Engineer: The target is an LXG domain-containing protein from Listeria: MPRIEIGEVRYFVEQFLRESKRLRDAMRDYRKAVAKLLVDDEIKGEFVDSAKSYYETVHYPIVDTTIECLSEADRILKKYVQDFESQVDDAF

The starting minibinder is: DEDDDDEDERDRYRRRILFFMKLIIEILAIFLEVLPMGDPEIAREFLQLVKEVIKQLKDSPDSDVEEVFEDVAAKAKRFRAKIERRRRRRRH

A model of the two together, with the target as the first chain:
Amino acid sequence: MPRIEIGEVRYFVEQFLRESKRLRDAMRDYRKAVAKLLVDDEIKGEFVDSAKSYYETVHYPIVDTTIECLSEADRILKKYVQDFESQVDDAF
Amino acid sequence: DEDDDDEDERDRYRRRILFFMKLIIEILAIFLEVLPMGDPEIAREFLQLVKEVIKQLKDSPDSDVEEVFEDVAAKAKRFRAKIERRRRRRRH
């Protein structure tokens, strides 16, 4: 198995971060789509009210909190790459 | 032989990044299983797991990241086993 150089790790991390952002945007779009569907007043009743309550108290927090987790992961991955490259560059 | 020391440090760095990415992928995999289940108890437990991950990521110094990943990975594995048991009982 070939050795993975630091430039290859940086490129891989940048690809991962790009996909992470695409996923977060897709999750935001999903959340908006569900919210738009549940606001439609043409469907009314206890079933719709229960569905709205479930999404507001369960689904939306899960989606929002997962997005926050991905954002923190992105920040830490960027920091790891920057910190390691600074140590190598200083050795030059 | 100085190359051995640099290579060991780069291997440790690569392992940390791979552990971190694996953890994020595991959280995303669990998210994708939890969301369609429609089980409020499981959903609330997942929310608490992700909130704990976010807190540990924000609170940990950079040098402790591997210990944080190991702790969170163990929690995620236990949670995933619970989901699998719950899914088997719901399939008839």

Analyst: All structures and effects on binding here are a model's computed estimates, not measurements.

Engineer: Binder Val34, in helix 1, only grazes target Ile62. Is predicted binding up, down or flat with p.Val34Ala?

Analyst: Down. The variant has no reliable docked position. Alanine may leave a gap at the edge of a hydrophobic patch, though so light a contact explains little. The starting design remains the reference.

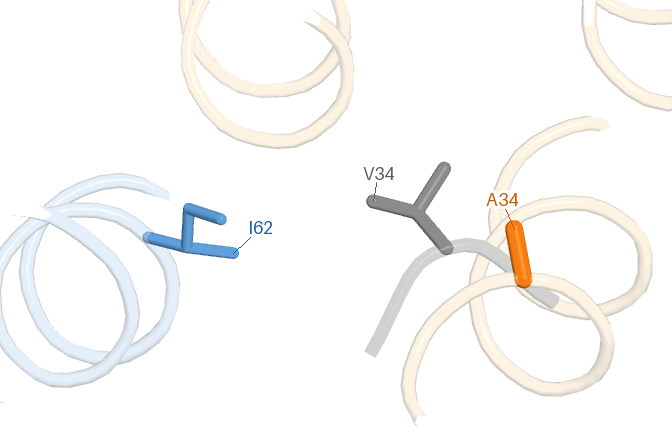
The p.Val34Ala edit near target Ile62, overlaid on the reference pose, with the old side chain gray, the new one orange and target residues blue. The close-ups each come from a single predicted structure, whose polar contacts are dashed; the text goes by what most predictions agree on, which may be fewer bonds.

Engineer: In binder helix 2, Phe46 rests on target Ile62 and Leu57 on target Ile76. True or false: p.Phe46Ile + p.Leu57Ile strengthens predicted binding.

Analyst: False; it gets weaker, and the pose is uncertain. Isoleucine branches close to the backbone and may not reproduce either residue's reach, but the two edits cannot be separated. Neither is kept.

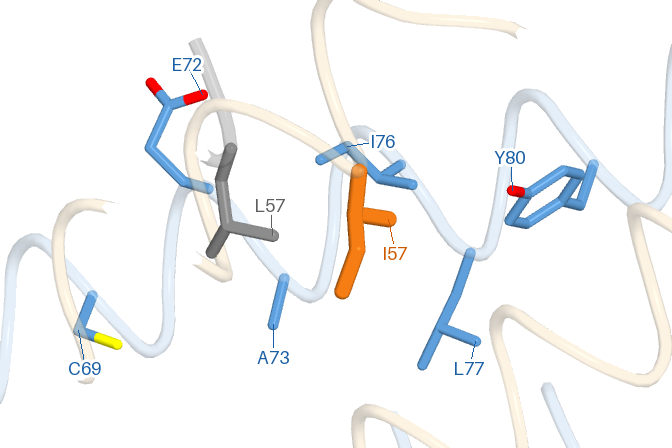
The p.Leu57Ile edit overlaid on the reference pose, near target Glu72, Ala73 and Ile76.

Engineer: Binder Ile24 meets target Phe16 and Ala73, Gly38 brushes target Tyr54, Leu57 touches target Ile76, and Asp62 forms a salt bridge with target Lys79, near Asp83. After p.Ile24Leu + p.Gly38Met + p.Leu57Trp + p.Asp62Leu, is binding more or less avid?

Analyst: Less avid in the prediction, with no dependable pose. Bulky tryptophan could crowd the interface, and leucine cannot keep the salt bridge, but no single cause is established. The reference stands.

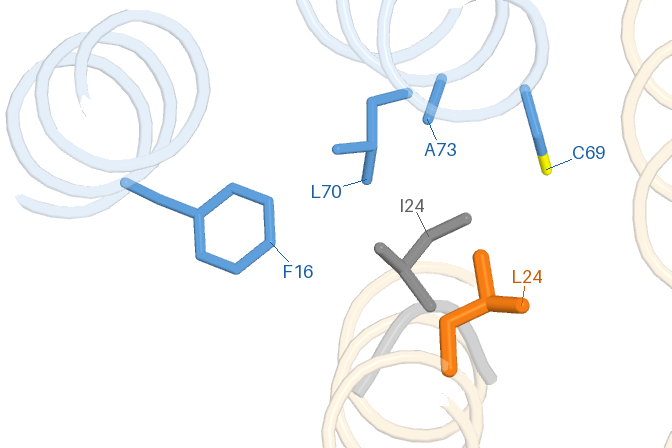
The p.Ile24Leu edit overlaid on the reference pose, near target Phe16, Leu70 and Ala73.

Engineer: Binder Arg14 hydrogen-bonds to the backbone of target Ile4, and Met21 nestles against target Phe12, Phe16 and Leu77. Binder Leu57 and Lys58 touch target Ile76 and Glu72, respectively. Rate p.Arg14Gln + p.Met21Leu + p.Leu57Ile + p.Lys58Arg.

Analyst: Harmful, the prediction suggests, so it is dropped. The placement is too uncertain to read contacts. Flexible methionine may fit among those aromatic rings better than leucine, though any of the edits could be responsible.

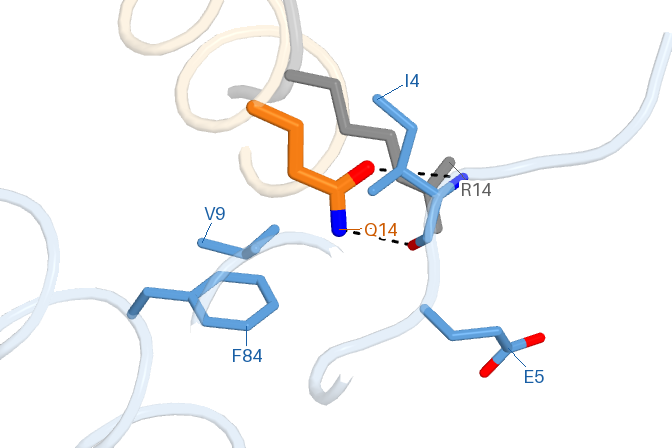
The p.Arg14Gln edit near target Ile4, Val9 and Phe84.

Engineer: Binder Phe79, in helix 3, has no consistent contact with the target. What happens to affinity with p.Phe79Leu?

Analyst: Predicted affinity rises sharply, and this candidate becomes the reference. The leucine makes no consistent target contact either, while binder Leu57 gains one with target Glu72. That hardly explains so large a gain; perhaps leucine lets the binder's own helices settle together better.

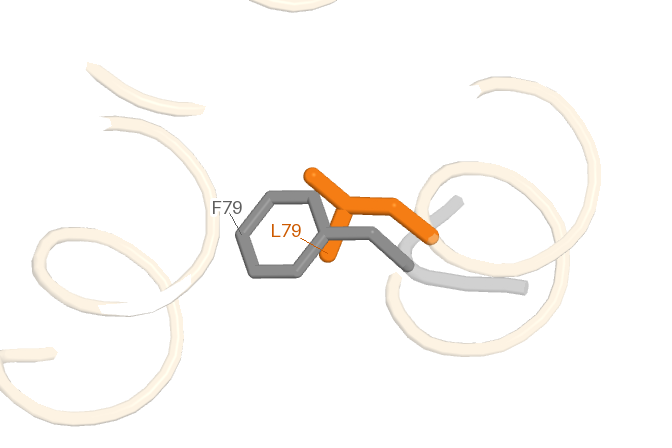
The p.Phe79Leu edit, with no target residue close enough to draw.

Engineer: Binder Asp11 has no stable target contact, Arg14 now lies against target Val9, Val34 skims target Ile62, and Asp62 pairs with target Lys79. Up, down or flat for p.Asp11His + p.Arg14Asp + p.Val34Ile + p.Asp62Arg?

Analyst: Down, as modelled, so the reference stays. Binder Asp14 and Tyr13 gain hydrogen bonds to target Tyr80 and Asp83, respectively, and Ile34 meets target Ile62 more fully. However, the salt bridge disappears, binder Arg10 leaves target Phe84 and Val88, and Tyr13 leaves Phe84. Those losses probably outweigh the gains.

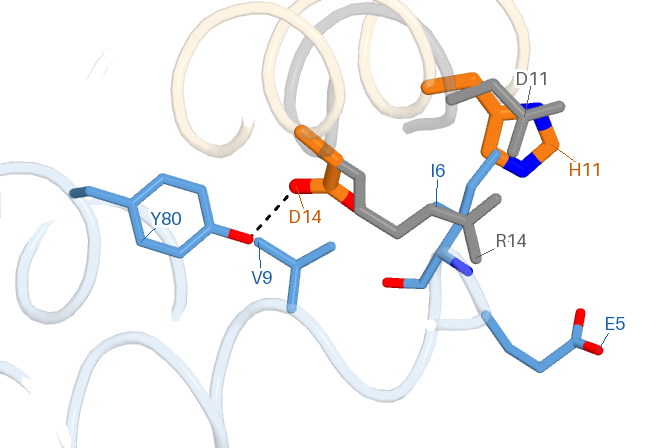
The p.Arg14Asp and p.Asp11His edits near target Val9 and Tyr80.

Engineer: Binder Ile25 contacts target Phe16, and Leu35 target His59. Binder Val50 sits on target Thr65 and Cys69, while Lys51 just reaches Thr65. True or false: p.Ile25Gln + p.Leu35Asn + p.Val50Asp + p.Lys51Leu strengthens binding.

Analyst: False; predicted binding gets much weaker, and no credible pose emerges. Three hydrophobic side chains turn polar or charged, and burying such groups, especially aspartate, is probably costly. The edits are discarded.

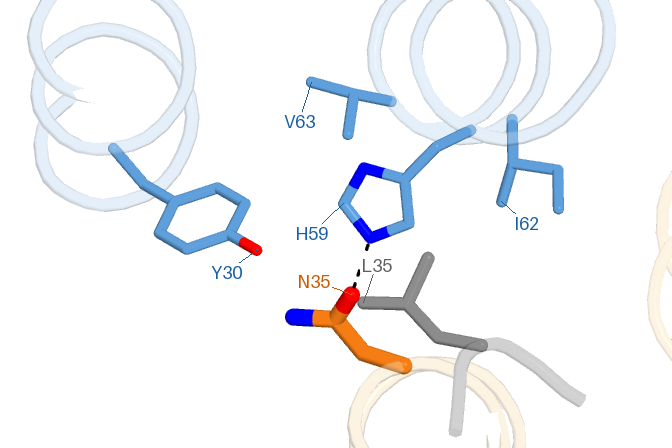
The p.Leu35Asn edit near target Tyr30, His59, Ile62 and Val63.

Engineer: Binder Phe20 spans target Ala73, Ile76, Leu77 and Tyr80, while Asp71 in helix 3 has no lasting target contact. More or less avid after p.Phe20Val + p.Asp71Gly?

Analyst: More avid, by prediction, making this the new reference. Val20 keeps those neighbours except Tyr80, and binder Ile17 gains target Leu77. Binder Ile25 loses target Phe16, and Leu57 loses target Ile76. A smaller side chain may let helix 1 seat better, but the glycine could also contribute.

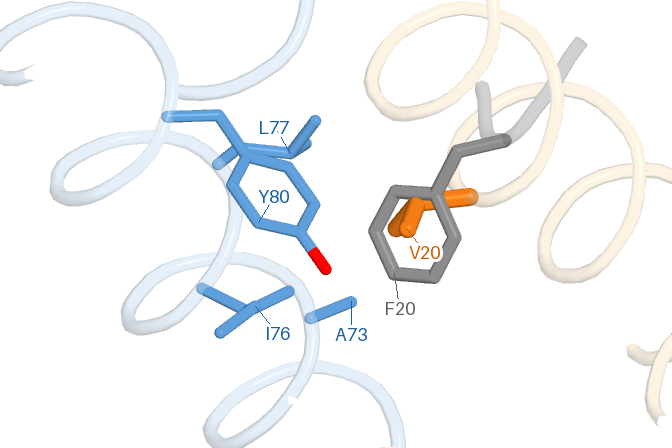
The p.Phe20Val edit near target Ala73, Ile76, Leu77 and Tyr80.

Engineer: Binder Arg16 leans on target Tyr80, and Ala43 in helix 2 on target Ile62. Rate p.Arg16Val + p.Ala43Phe.

Analyst: Very harmful in the model, so neither is kept. Val16 still touches Tyr80, and Phe43 reaches target Tyr54, Val58, His59 and Ile62. Target Ile76 loses binder Val20 and regains Leu57. The ring may wedge the helices out of position despite its extra contacts, although this pair cannot prove it.

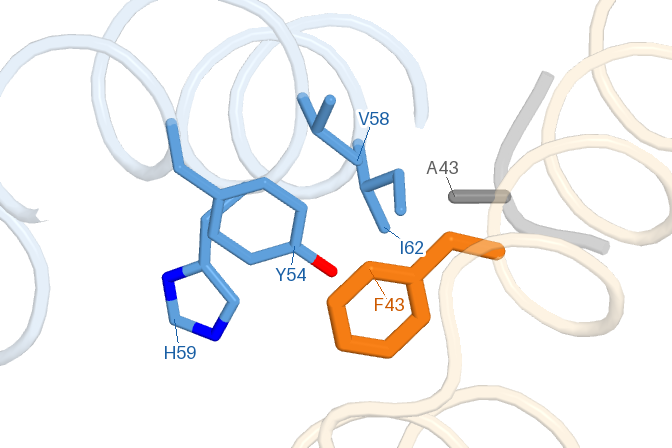
The p.Ala43Phe edit near target Tyr54, Val58, His59 and Ile62.

Engineer: Binder Arg16 touches target Tyr80, and Ile24 target Phe16 and Ala73. Binder Leu47 covers target Pro61, Ile62 and Thr65, and Leu57 meets target Glu72 and Ala73. What does p.Arg16Gln + p.Ile24Leu + p.Leu47Phe + p.Leu57Ala do to affinity?

Analyst: Predicted affinity falls steeply, without a trustworthy pose. Helix 2 may be overfilled at position 47 and underfilled at 57, but the blame cannot be assigned. The reference is unchanged.

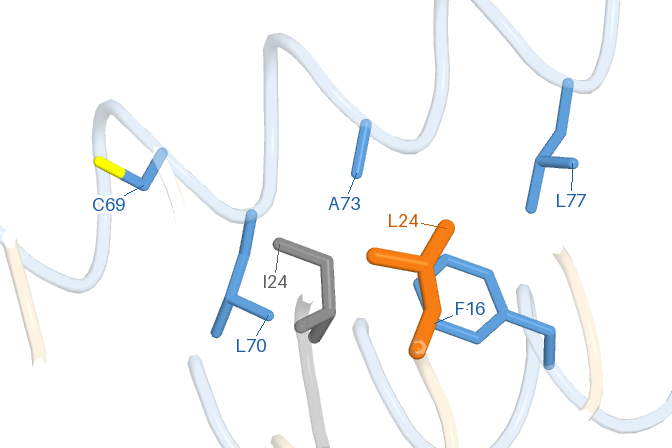
The p.Ile24Leu edit near target Phe16, Cys69, Leu70 and Ala73.

Engineer: Binder Ala43 sits against target Ile62. Up, down or flat for p.Ala43Phe alone?

Analyst: Far down in the prediction, with no settled pose, so alanine stays. This edit does damage without the change at binder position 16, which supports the inference that the space beside Ile62 suits a small side chain.

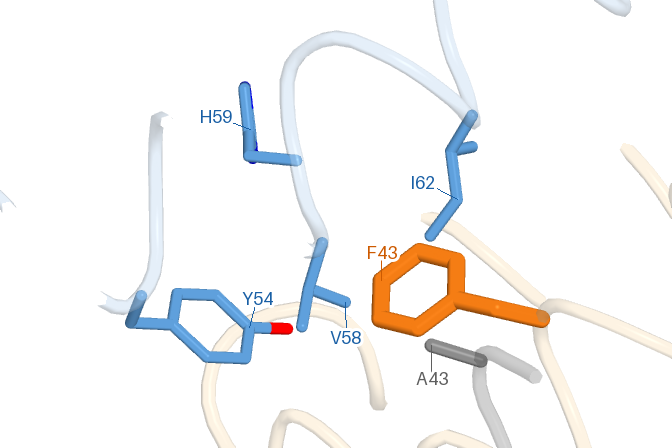
The p.Ala43Phe edit overlaid on the reference pose, near target Tyr54, His59 and Ile62.

Engineer: Binder Glu9 touches target Gln87, and Arg16 target Tyr80. Binder Phe31 fits among target Met27, Ile62, Val63 and Thr66, and Phe46 adjoins Ile62. True or false: p.Glu9Arg + p.Arg16Asn + p.Phe31Tyr + p.Phe46Tyr strengthens binding.

Analyst: True, predicted binding improves, and all four edits enter the reference. The old contacts persist, while Arg9 adds a hydrogen bond to target Gln87 and Tyr46 one to target Thr66. The backbone of binder Leu57 also bonds to target Arg75. Adding polar partners while preserving the rings' packing plausibly helps, though no edit can take sole credit.

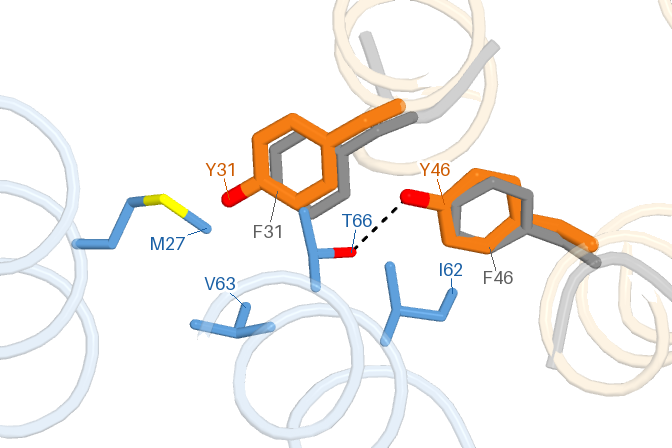
The p.Phe31Tyr and p.Phe46Tyr edits near target Met27, Ile62, Val63 and Thr66.

Engineer: Binder Ile24 lies against target Phe16 and Ala73. More or less avid after p.Ile24Thr?

Analyst: Apparently neither; predicted binding looks unchanged, and isoleucine stays. Thr24 keeps Phe16 but loses Ala73, which binder Val20 picks up, and binder Val53 loses target Cys69. Threonine branches like isoleucine and may preserve enough of its shape.

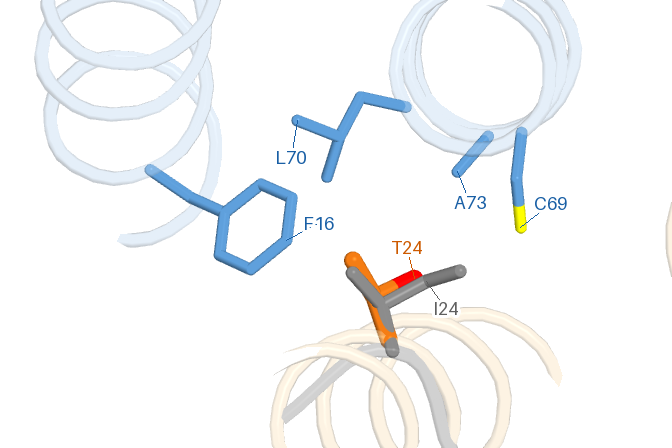
The p.Ile24Thr edit near target Phe16, Leu70 and Ala73.

Engineer: Binder Ile24 has those same target neighbours, Phe16 and Ala73, and loop residues Gly38 and Asp39 lightly touch target Tyr54. Binder Tyr46 contacts target Ile62 and hydrogen-bonds to Thr66. Rate p.Ile24Leu + p.Gly38Asp + p.Asp39Asn + p.Tyr46Ala.

Analyst: Strongly harmful, as computed, with the pose unresolved, so it is set aside. Alanine removes both the ring and its hydroxyl, a likely cost. Leucine at binder position 24 again accompanies a loss, but always alongside other edits.

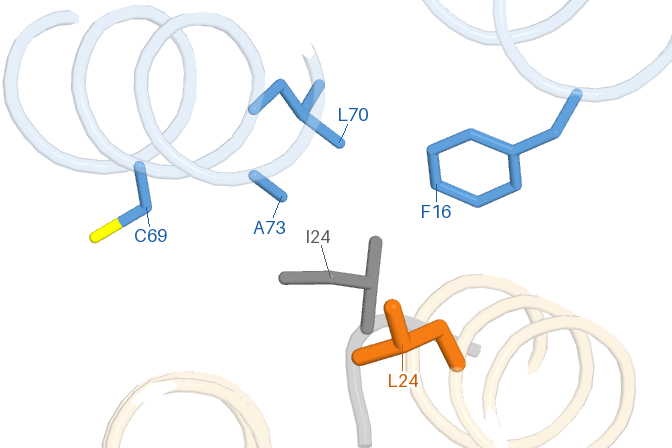
The p.Ile24Leu edit beside target Phe16, Cys69 and Ala73.

Engineer: Binder Lys51 makes only glancing contact with target Thr65. What happens to affinity with p.Lys51Arg?

Analyst: Predicted affinity holds steady, and lysine is retained. Arginine merely skims target Pro61 and Thr65, so one long, positive side chain seems as good as another at this rim.

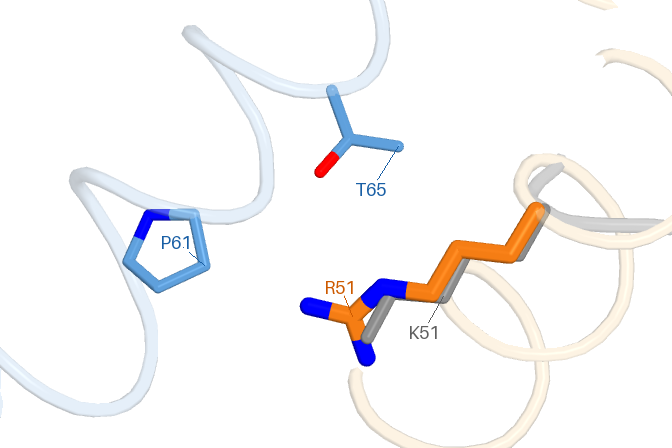
The p.Lys51Arg edit near target Pro61 and Thr65.

Engineer: Binder Asp62, in a loop, bridges to target Lys79 but also lies near the like-charged target Asp83. Up, down or flat for p.Asp62Glu?

Analyst: Flat, according to the model, so the reference holds. Glutamate keeps both the salt bridge and the acidic neighbour, presumably leaving attraction and repulsion in the same balance.

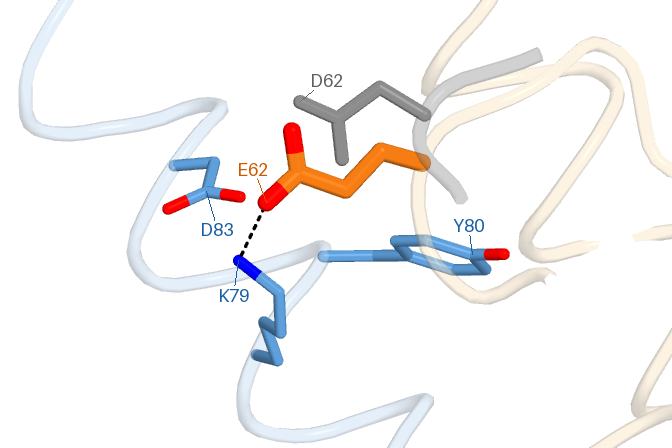
The p.Asp62Glu edit near target Lys79, Tyr80 and Asp83.

Engineer: Binder Arg14 bonds to the backbone of target Ile4, and Ile17 contacts target Leu77, Tyr80 and Val81. Binder Val34 and Asp39 graze target Ile62 and Tyr54, respectively. True or false: p.Arg14Gln + p.Ile17Phe + p.Val34Gly + p.Asp39Asn strengthens binding.

Analyst: False; predicted binding gets far weaker, and the edits are dropped. Gln14 bonds to the backbone of target Pro2 instead, and Phe17 trades target Tyr80 and Val81 for Phe12 and Val13. Gly34 and Asn39 hold no steady contact. Binder Ile54 gains target Thr65, but Tyr31 loses target Thr66 and Leu35 loses target Tyr30 and His59. The ring may displace helix 1, or glycine may loosen its end.

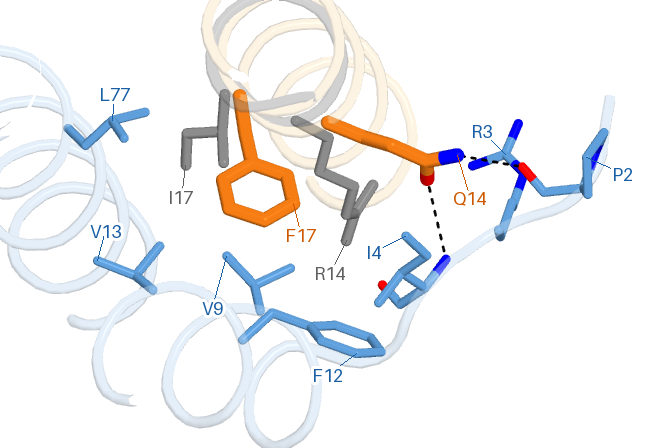
The p.Ile17Phe and p.Arg14Gln edits near target Pro2, Ile4, Phe12, Val13 and Leu77.

Engineer: Which design comes out best overall?

Analyst: The one carrying p.Glu9Arg + p.Arg16Asn + p.Phe20Val + p.Phe31Tyr + p.Phe46Tyr + p.Asp71Gly + p.Phe79Leu. It is predicted to bind far better than the start, with a confidently modelled interface.

Its sequence is: DEDDDDEDRRDRYRRNILFVMKLIIEILAIYLEVLPMGDPEIAREYLQLVKEVIKQLKDSPDSDVEEVFEGVAAKAKRLRAKIERRRRRRRH

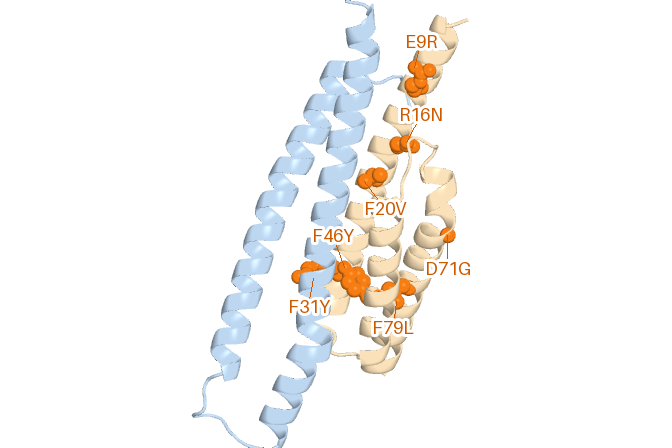
The final complex, with the target pale blue, the binder pale orange and side chains that differ from the start as orange spheres.

Engineer: What does this target want from a binder?

Analyst: The predictions favor two helices presenting well-fitted hydrophobic side chains. On binder helix 1, Ile17, Val20, Met21, Ile24 and Leu28 cover the patch around target Phe16, Leu70 and Leu77, while Tyr31 and Leu35 meet target Ile62 and Val63. On helix 2, a small Ala43 and an aromatic Tyr46 adjoin target Ile62, and aliphatic Leu47, Val50, Ile54 and Leu57 follow the target helix from Pro61 to Ala73.

The best model also has polar anchors: binder Arg9 to target Gln87, Arg14 to the target Ile4 backbone, Tyr46 to target Thr66, Lys58 to target Glu68, and an acid at binder position 62 to target Lys79. Away from the interface, leucine is strongly favored over phenylalanine at binder position 79.

Single edits argue against phenylalanine at binder position 43 and alanine at 34. Combined edits suggest, less firmly, avoiding several polar replacements on the hydrophobic face, loss of the ring at 46, and loss of the negative charge at 62.